# Variants of a minibinder against a bacterial GIY-YIG domain-containing protein

The starting design is a 93-residue minibinder that sits against a largely helical face of a bacterial GIY-YIG domain-containing protein, mainly through its N-terminal loop and helices 1 and 4. All structures and changes in binding described here are computed predictions, not measurements.

Target sequence: MKSWFVYLLKCSDNSLYCGVTKDIKSRLLKHNQGTASKYTRARLPVELAAVHENLSKSEAYKLEYWIKKMPADKKISTLENWKFS

Starting binder: NNLKIGEDVFKTVDGFRNALWEFANSVIQYGSRRQARTARRFKRELYRAETLRDIRRILRAIRRFAKRNNSDEGALDRLDFLQERVDEQVRRQ

This is the structural model for those sequences.
């Protein structure tokens, strides 16, 4: 089942937050309400910077793992261009 | 971190160690002093882990800690996923 997203948020301090969800609109709303993550709650408002759609659960968590390890200036391009083998 | 980009990181001790190490670091950065102390203990246990059974034992403790300390839904879901994967990998041994 391919209903998962990996996303990056640009925070108010220009840092990037990476997360996983099945519902990007609901998750973004929760972030901006301050109810999703301590990291983003301290850095509101946040906006969607990039997303990778239509992933399985396993693919989403694998991609999240690698994105978090990337340097900040590579995260968006790595997320948007990622190909699973 | 010896894994190549794109490899299935959730099959090996190193992959699980790295994912759980990141959770522990988050607790150290954003948690209370007591929570940070516990997370540092988890990092020491993770450093010494040699087998997937070691990882499974440590992960069980981390999940109990995360539930007791009301970690956010995303973090709890990730830990549940990791538990499912490590149980699967241990079963294959």
């Amino acid at each position: 089942m391919k209903s998962w997203f990996v996303y990056l948020l640009k925070c108010s301090d220009n840092s990037l937050y990476c997360g996983v969800t099945k519902d990007i609109k609901s998750r973004l709303l929760k972030h901006n309400q301050g109810t999703a993550s301590k990291y983003t709650r301290a850095r509101l408002p946040v906006e969607l910077a990039a997303v990778h759609e239509n992933l399985s659960k396993s693919e989403a968590y694998k991609l999240e793992y690698w994105i978090k390890k990337m340097p900040a200036d590579k995260k968006i391009s790595t997320l948007e261009n990622w190909k699973f083998s | 971190n010896n894994l190549k980009i794109g490899e299935d990181v959730f099959k090996t001790v190193d992959g699980f160690r790295n994912a759980l190490w990141e959770f522990a670091n988050s607790v150290i950065q954003y948690g209370s002093r007591r929570q940070a102390r516990t997370a540092r203990r988890f990092k020491r246990e993770l450093y010494r882990a040699e087998t997937l059974r070691d990882i499974r034992r440590i992960l069980r403790a981390i999940r109990r800690f995360a539930k007791r300390n009301n970690s956010d839904e995303g973090a709890l879901d990730r830990l549940d996923f990791l538990q499912e994967r490590v149980d699967e990998q241990v079963r294959r041994q």

In the binder's loop, L3, I5, V9 and F10 cover an aromatic patch made of target Y61, Y65, W66 and W82, while D8 pairs with target K62. Helix 1 sets N18 and A19 against target Y65, E22 against target K68, and Y30 against target Y39. On helix 4, E73 and R78 form salt bridges with target K30 and E64 respectively, F81 rests on target K57, S58 and Y61, and R85 hydrogen-bonds to target S58.

Each variant mutates the baseline, meaning the best binder so far, and is compared with it.

## 1. G6Y+A19Y

Carrying G6Y+A19Y, the binder is predicted to attach less firmly. Where the loop glycine hardly reaches the target, Y6 contacts target K62, L63, W82 and F84 and hydrogen-bonds to the E59 backbone. Y19, like the alanine, lies on target Y65. However, the pose shifts and binder D8 loses its salt bridge, suggesting that the added bulk displaces useful contacts.

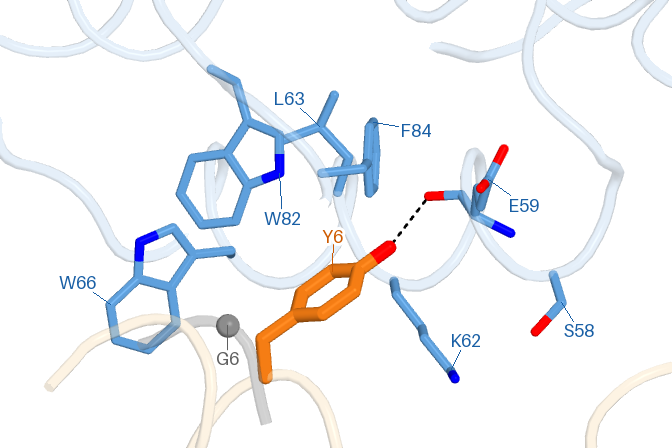
G6Y near target E59, K62, L63, W82 and F84, with the old side chain gray, the new one orange and target residues blue. Dashes in these pictures mark polar contacts in a single prediction; the discussion ignores those that don't recur across predictions.

## 2. I5L+R78D

Against the baseline, I5L+R78D likely loses on predicted binding by a wide margin. The variant cannot be placed reliably, so its contacts are unknown. Aspartate would put a negative charge near target E64, the former partner of R78, but the loop mutation beside target W66 and W82 may also contribute.

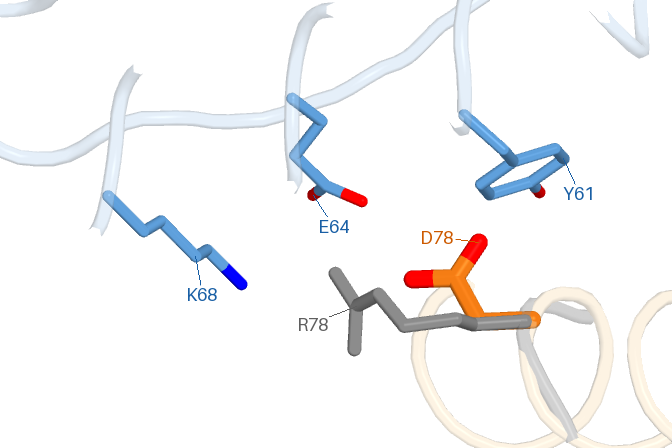
R78D, laid onto the earlier pose, with target Y61, E64 and K68.

## 3. E84L

With E84L, the modelled binder appears to bind less tightly. The helix 4 glutamate grazes target K57, whereas leucine finds no lasting partner, and binder E22 also leaves target K68. Even a loosely placed negative charge may be useful near the lysine.

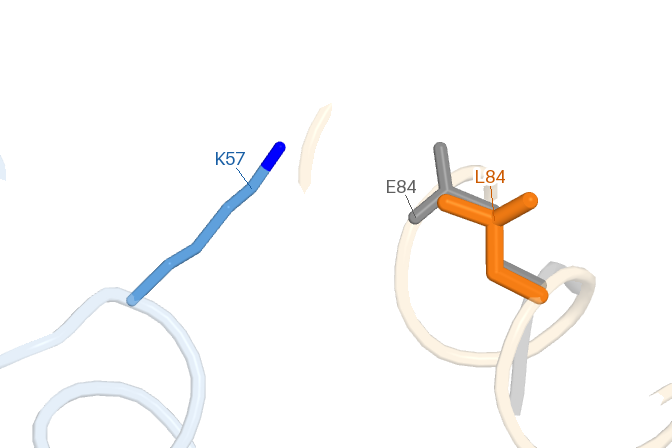
E84L beside target K57.

## 4. R85M

In the prediction, R85M renders the binder less sticky toward the target. Methionine removes a positive charge near target K62 but also gives up the hydrogen bond to target S58. The pose shifts and binder D8 separates from that lysine, so the arginine may help to position the binder.

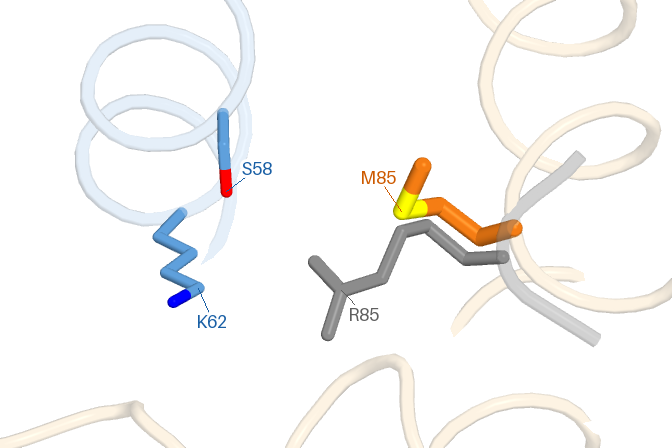
R85M with target S58 and K62.

## 5. D72P

Relative to the baseline, D72P weakens the computed association. The aspartate, in the loop before helix 4, brushes target A36 and S37, while proline holds no steady contact. Binder E7 and Y30 gain backbone hydrogen bonds to the target, which apparently do not compensate.

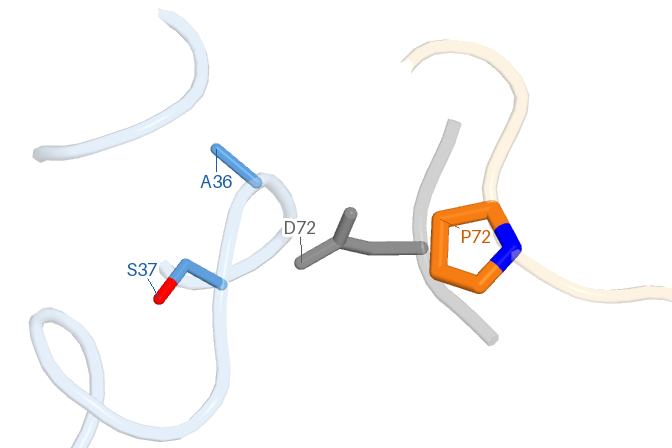
D72P beside target A36 and S37.

## 6. D72N

Carrying D72N, the binder is expected to attach less firmly. Asparagine keeps a faint contact with target A36, and binder E22 leaves target K68. Because the amide is similar in shape to aspartate but neutral, the result suggests that charge matters here.

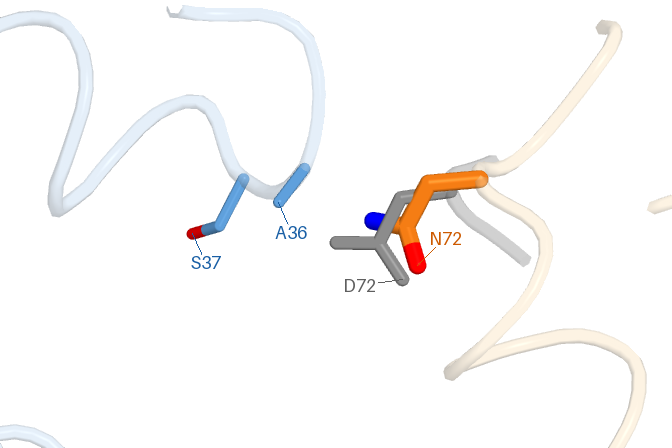
D72N beside target A36 and S37.

## 7. N70K+D77E

N70K+D77E likely beats the baseline on predicted binding. On helix 4, D77 only skims target Y61, whereas the longer glutamate reaches a salt bridge with target R27. Loop position 70, previously without a steady partner, now grazes target K38. Binder D72 and E84 also gain salt bridges, with target K38 and K57 respectively. Better charge pairing is a plausible cause, though neither mutation is tested alone. Both are carried forward.

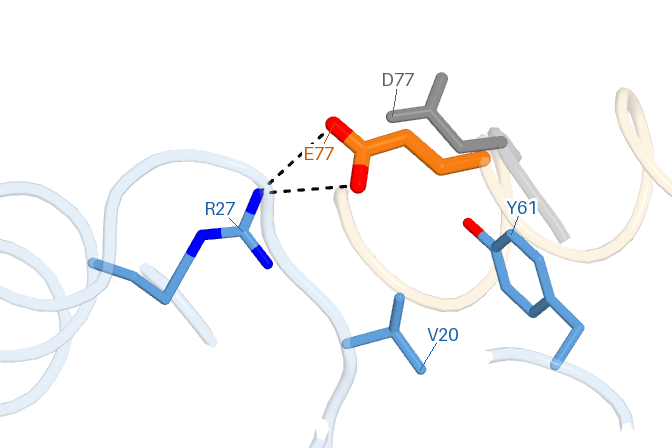
D77E with target V20, R27 and Y61.

## 8. R78K

With R78K, the binder appears to bind more tightly in the model. Like arginine, this helix 4 lysine lies on target Y61, pairs with E64 and sits near K68, so local contacts do not explain the gain. Elsewhere, binder E22 forms a salt bridge with target K68, Y30 meets target K38, and I5 reaches target F84, while some packing on target Y65 and W66 is lost. R78K joins the baseline.

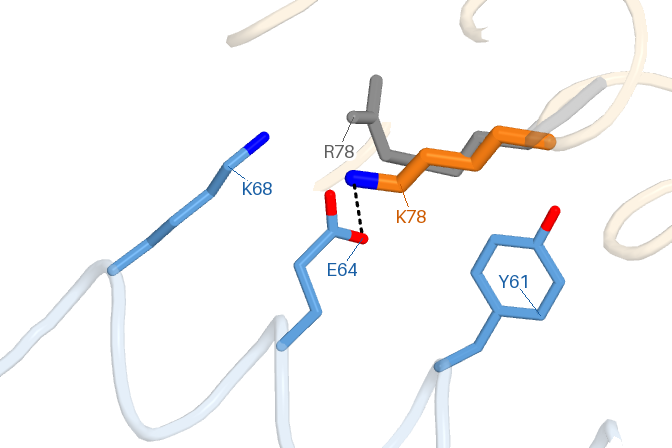
R78K with target Y61, E64 and K68.

## 9. Y30R

Y30R renders the modelled binder far less sticky. In the baseline, this helix 1 tyrosine lies against target K38 and Y39 and hydrogen-bonds to target R43. Arginine retains only the Y39 contact, and its positive charge probably suits the basic neighbours poorly.

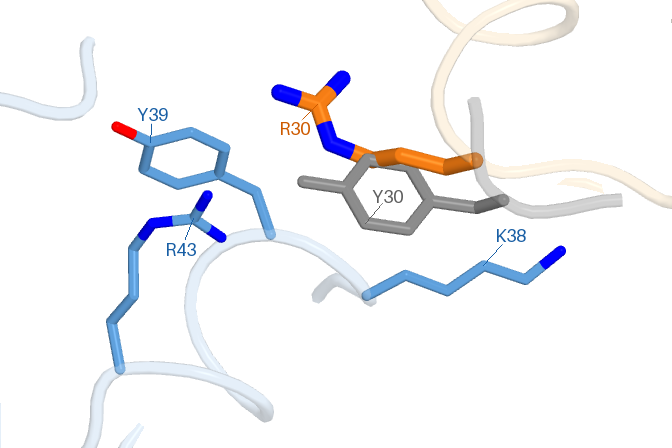
Y30R with target K38, Y39 and R43.

## 10. Y30A

Relative to the baseline, Y30A weakens the predicted association. Alanine keeps none of the tyrosine's contacts, although binder Q29 now meets target Y39, and binder D72 and E84 lose their salt bridges. The penalty is smaller than for arginine, consistent with a vacant site costing less than an unfavorable charge.

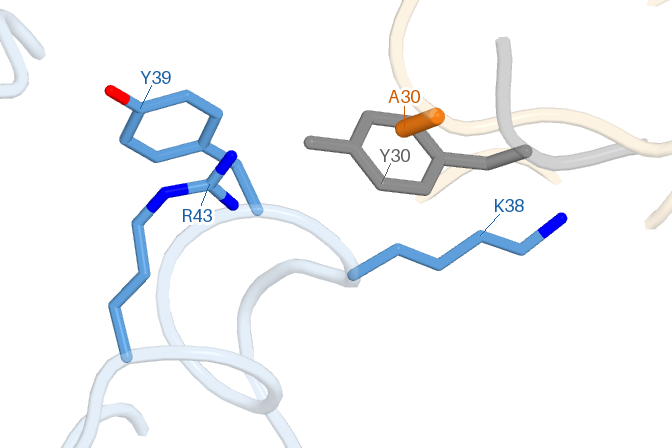
Y30A with target K38, Y39 and R43.

## 11. Y30R+F81A

Carrying Y30R+F81A, the binder is predicted to attach far less firmly. No dependable pose emerges. The variant removes aromatic rings from both helices at the interface, including the one covering target K57, S58 and Y61. Y30R is already very costly alone, so the share due to F81A is unknown.

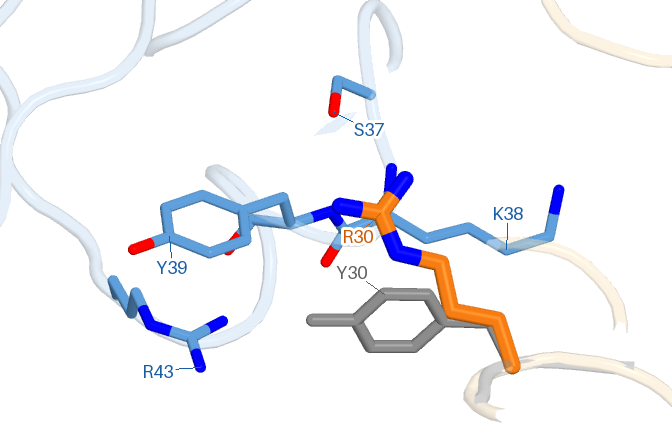
Y30R, laid onto the earlier pose, with target S37, K38, Y39 and R43.

## 12. D72P

Against the present baseline, D72P likely loses heavily on computed binding. D72 now nestles against target A36 and S37 and engages target K38 through a salt bridge and a hydrogen bond to its backbone. Proline merely brushes A36. The penalty is larger than in variant 5, probably because the aspartate now has more to lose.

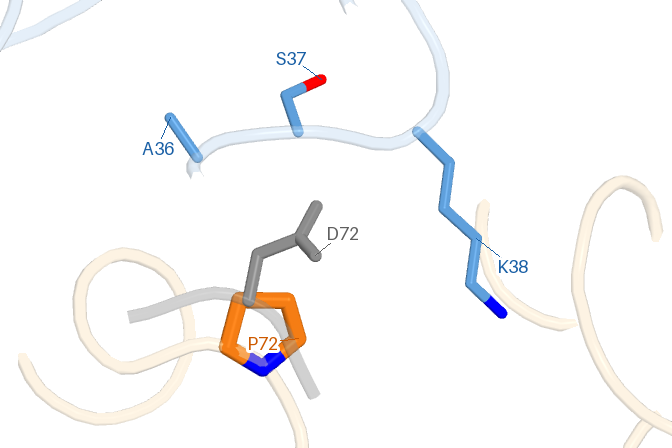
D72P with target A36, S37 and K38.

## 13. G15W

With G15W, the modelled binder appears to bind much less tightly. Tryptophan on helix 1 turns a marginal contact with target Y65 into close packing, but binder F10 leaves target Y61 and Y65 for S58. The large ring seems to crowd out a well-placed neighbour.

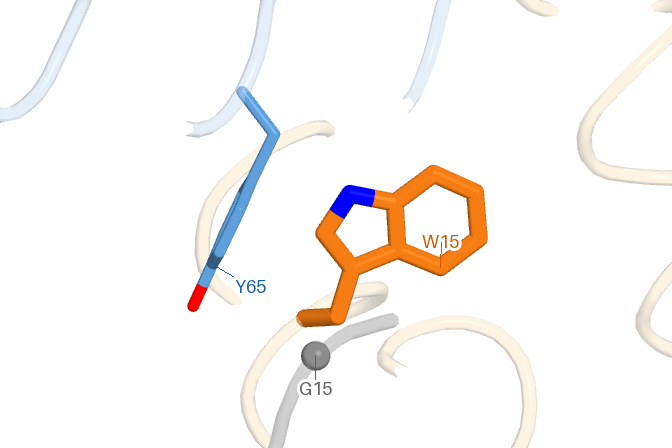
G15W beside target Y65.

## 14. I5L+T12G

I5L+T12G is predicted to render the binder far less sticky. Position 5 trades target F84 for W66 and W82, and position 12 has no steady contact before or after. Helix 1 loses interactions with target R43, Y65 and K68. Glycine may loosen the loop leading into that helix, but the two mutations' effects cannot be separated.

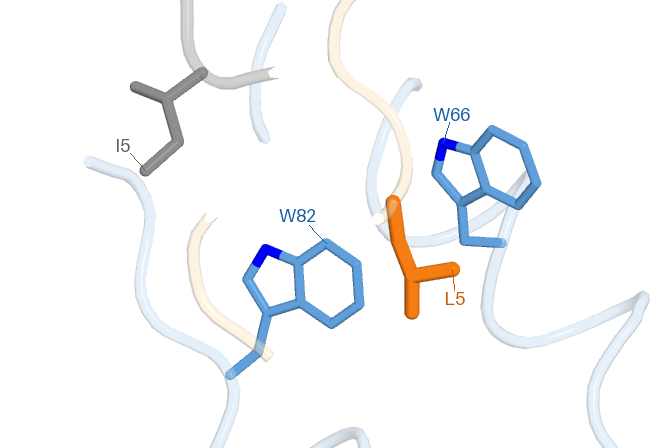
I5L with target W66 and W82, the old binder laid onto the new pose.

## 15. E22L+E77H

Relative to the baseline, E22L+E77H greatly weakens the computed association. Leucine forfeits the salt bridge to target K68 and only skims target Y65 and K69, while binder Y30 loses its hold on target K38 and R43. Position 77 just grazes target Y61 in both this baseline and the variant. Removing acids from a basic surface is a plausible cause, with neither mutation isolated.

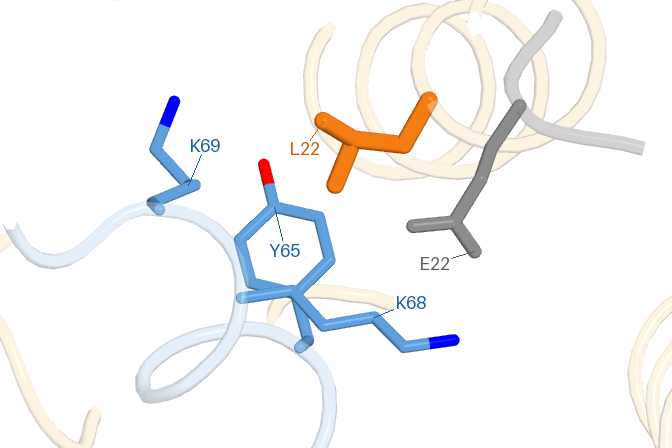
E22L with target Y65, K68 and K69.

## 16. D72A

Carrying D72A, the binder is expected to attach much less firmly. Alanine loses the salt bridge and hydrogen bond to target K38, keeping only a light touch on target A36. Since alanine lacks proline's backbone constraint, the missing carboxylate best accounts for all the results at this position.

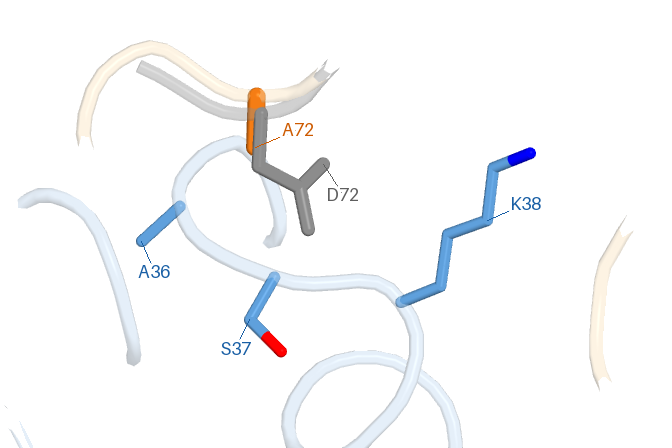
D72A with target A36, S37 and K38.

## 17. E7V

E7V likely ties with the baseline on predicted binding. The loop glutamate lies at the fringe of target K62 and W66, and valine makes no lasting contact, so this side chain seems to contribute little. The mutation is not kept.

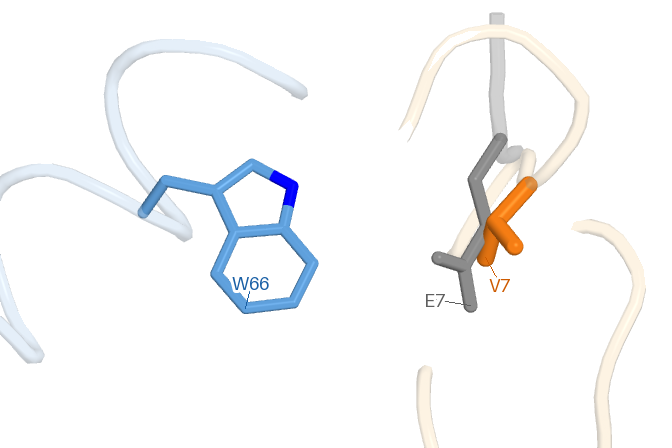
E7V beside target W66.

## 18. V9P

With V9P, the binder appears to bind more tightly in the model. Proline keeps valine's contact with target Y65 and exchanges target W66 for K62. Binder L3 settles onto target Y65 and W66, and I5 returns from target F84 to W66. Proline's restricted backbone may hold the loop in a shape that fits the aromatic patch. V9P is carried forward.

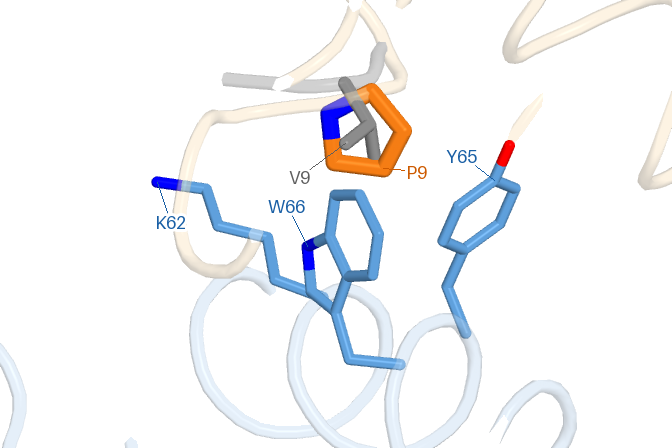
V9P with target K62, Y65 and W66.

## 19. D8W

In the prediction, D8W renders the binder less sticky, and it is not kept. The loop tryptophan lies against target S58 and K62 but cannot reproduce aspartate's salt bridge with that lysine. Binder R85 loses its hydrogen bond and D72 its salt bridge, so the extra surface apparently does not repay the polar contacts lost.

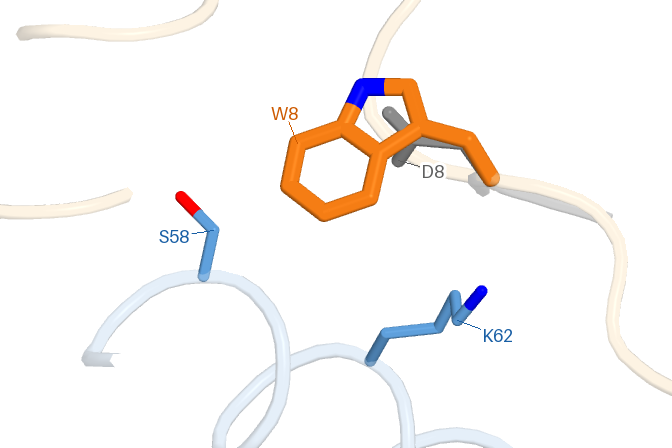
D8W with target S58 and K62.

## The best design and what the target favors

The best design is N70K+D77E+R78K+V9P. It is predicted to bind far better than the start, and its interface is modelled with confidence.

Final binder: NNLKIGEDPFKTVDGFRNALWEFANSVIQYGSRRQARTARRFKRELYRAETLRDIRRILRAIRRFAKRNKSDEGALEKLDFLQERVDEQVRRQ

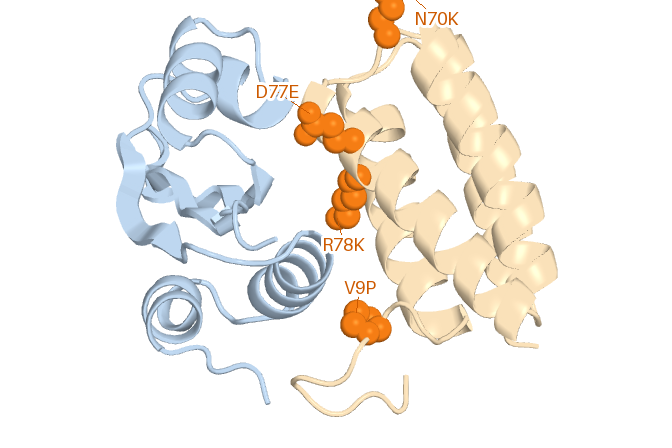
The final complex, with the target pale blue, the binder pale orange and side chains that differ from the start as orange spheres.

The predictions favor acidic binder residues facing the target's lysines and arginines. The clearest case is D72 at target K38, where asparagine, alanine and proline all fare worse. D8 at target K62 and E84 near target K57 each have support from a single mutation. E22 at target K68 and E77 at target R27 are changed only in double mutants, and E73 at target K30 is untested.

Position 30 favors tyrosine, which combines packing on target K38 and Y39 with a hydrogen bond to R43. Position 78 favors lysine over arginine opposite target E64, and position 85 favors arginine, which hydrogen-bonds to target S58, over methionine. The target's aromatic patch is covered by nonpolar binder residues L3, I5, P9, F10 and F81, with proline preferred to valine at position 9.

The predictions argue against neutralizing the paired acids, placing a positive charge at position 30, or adding large aromatic residues in and around the N-terminal loop, where their new contacts come at the expense of existing ones.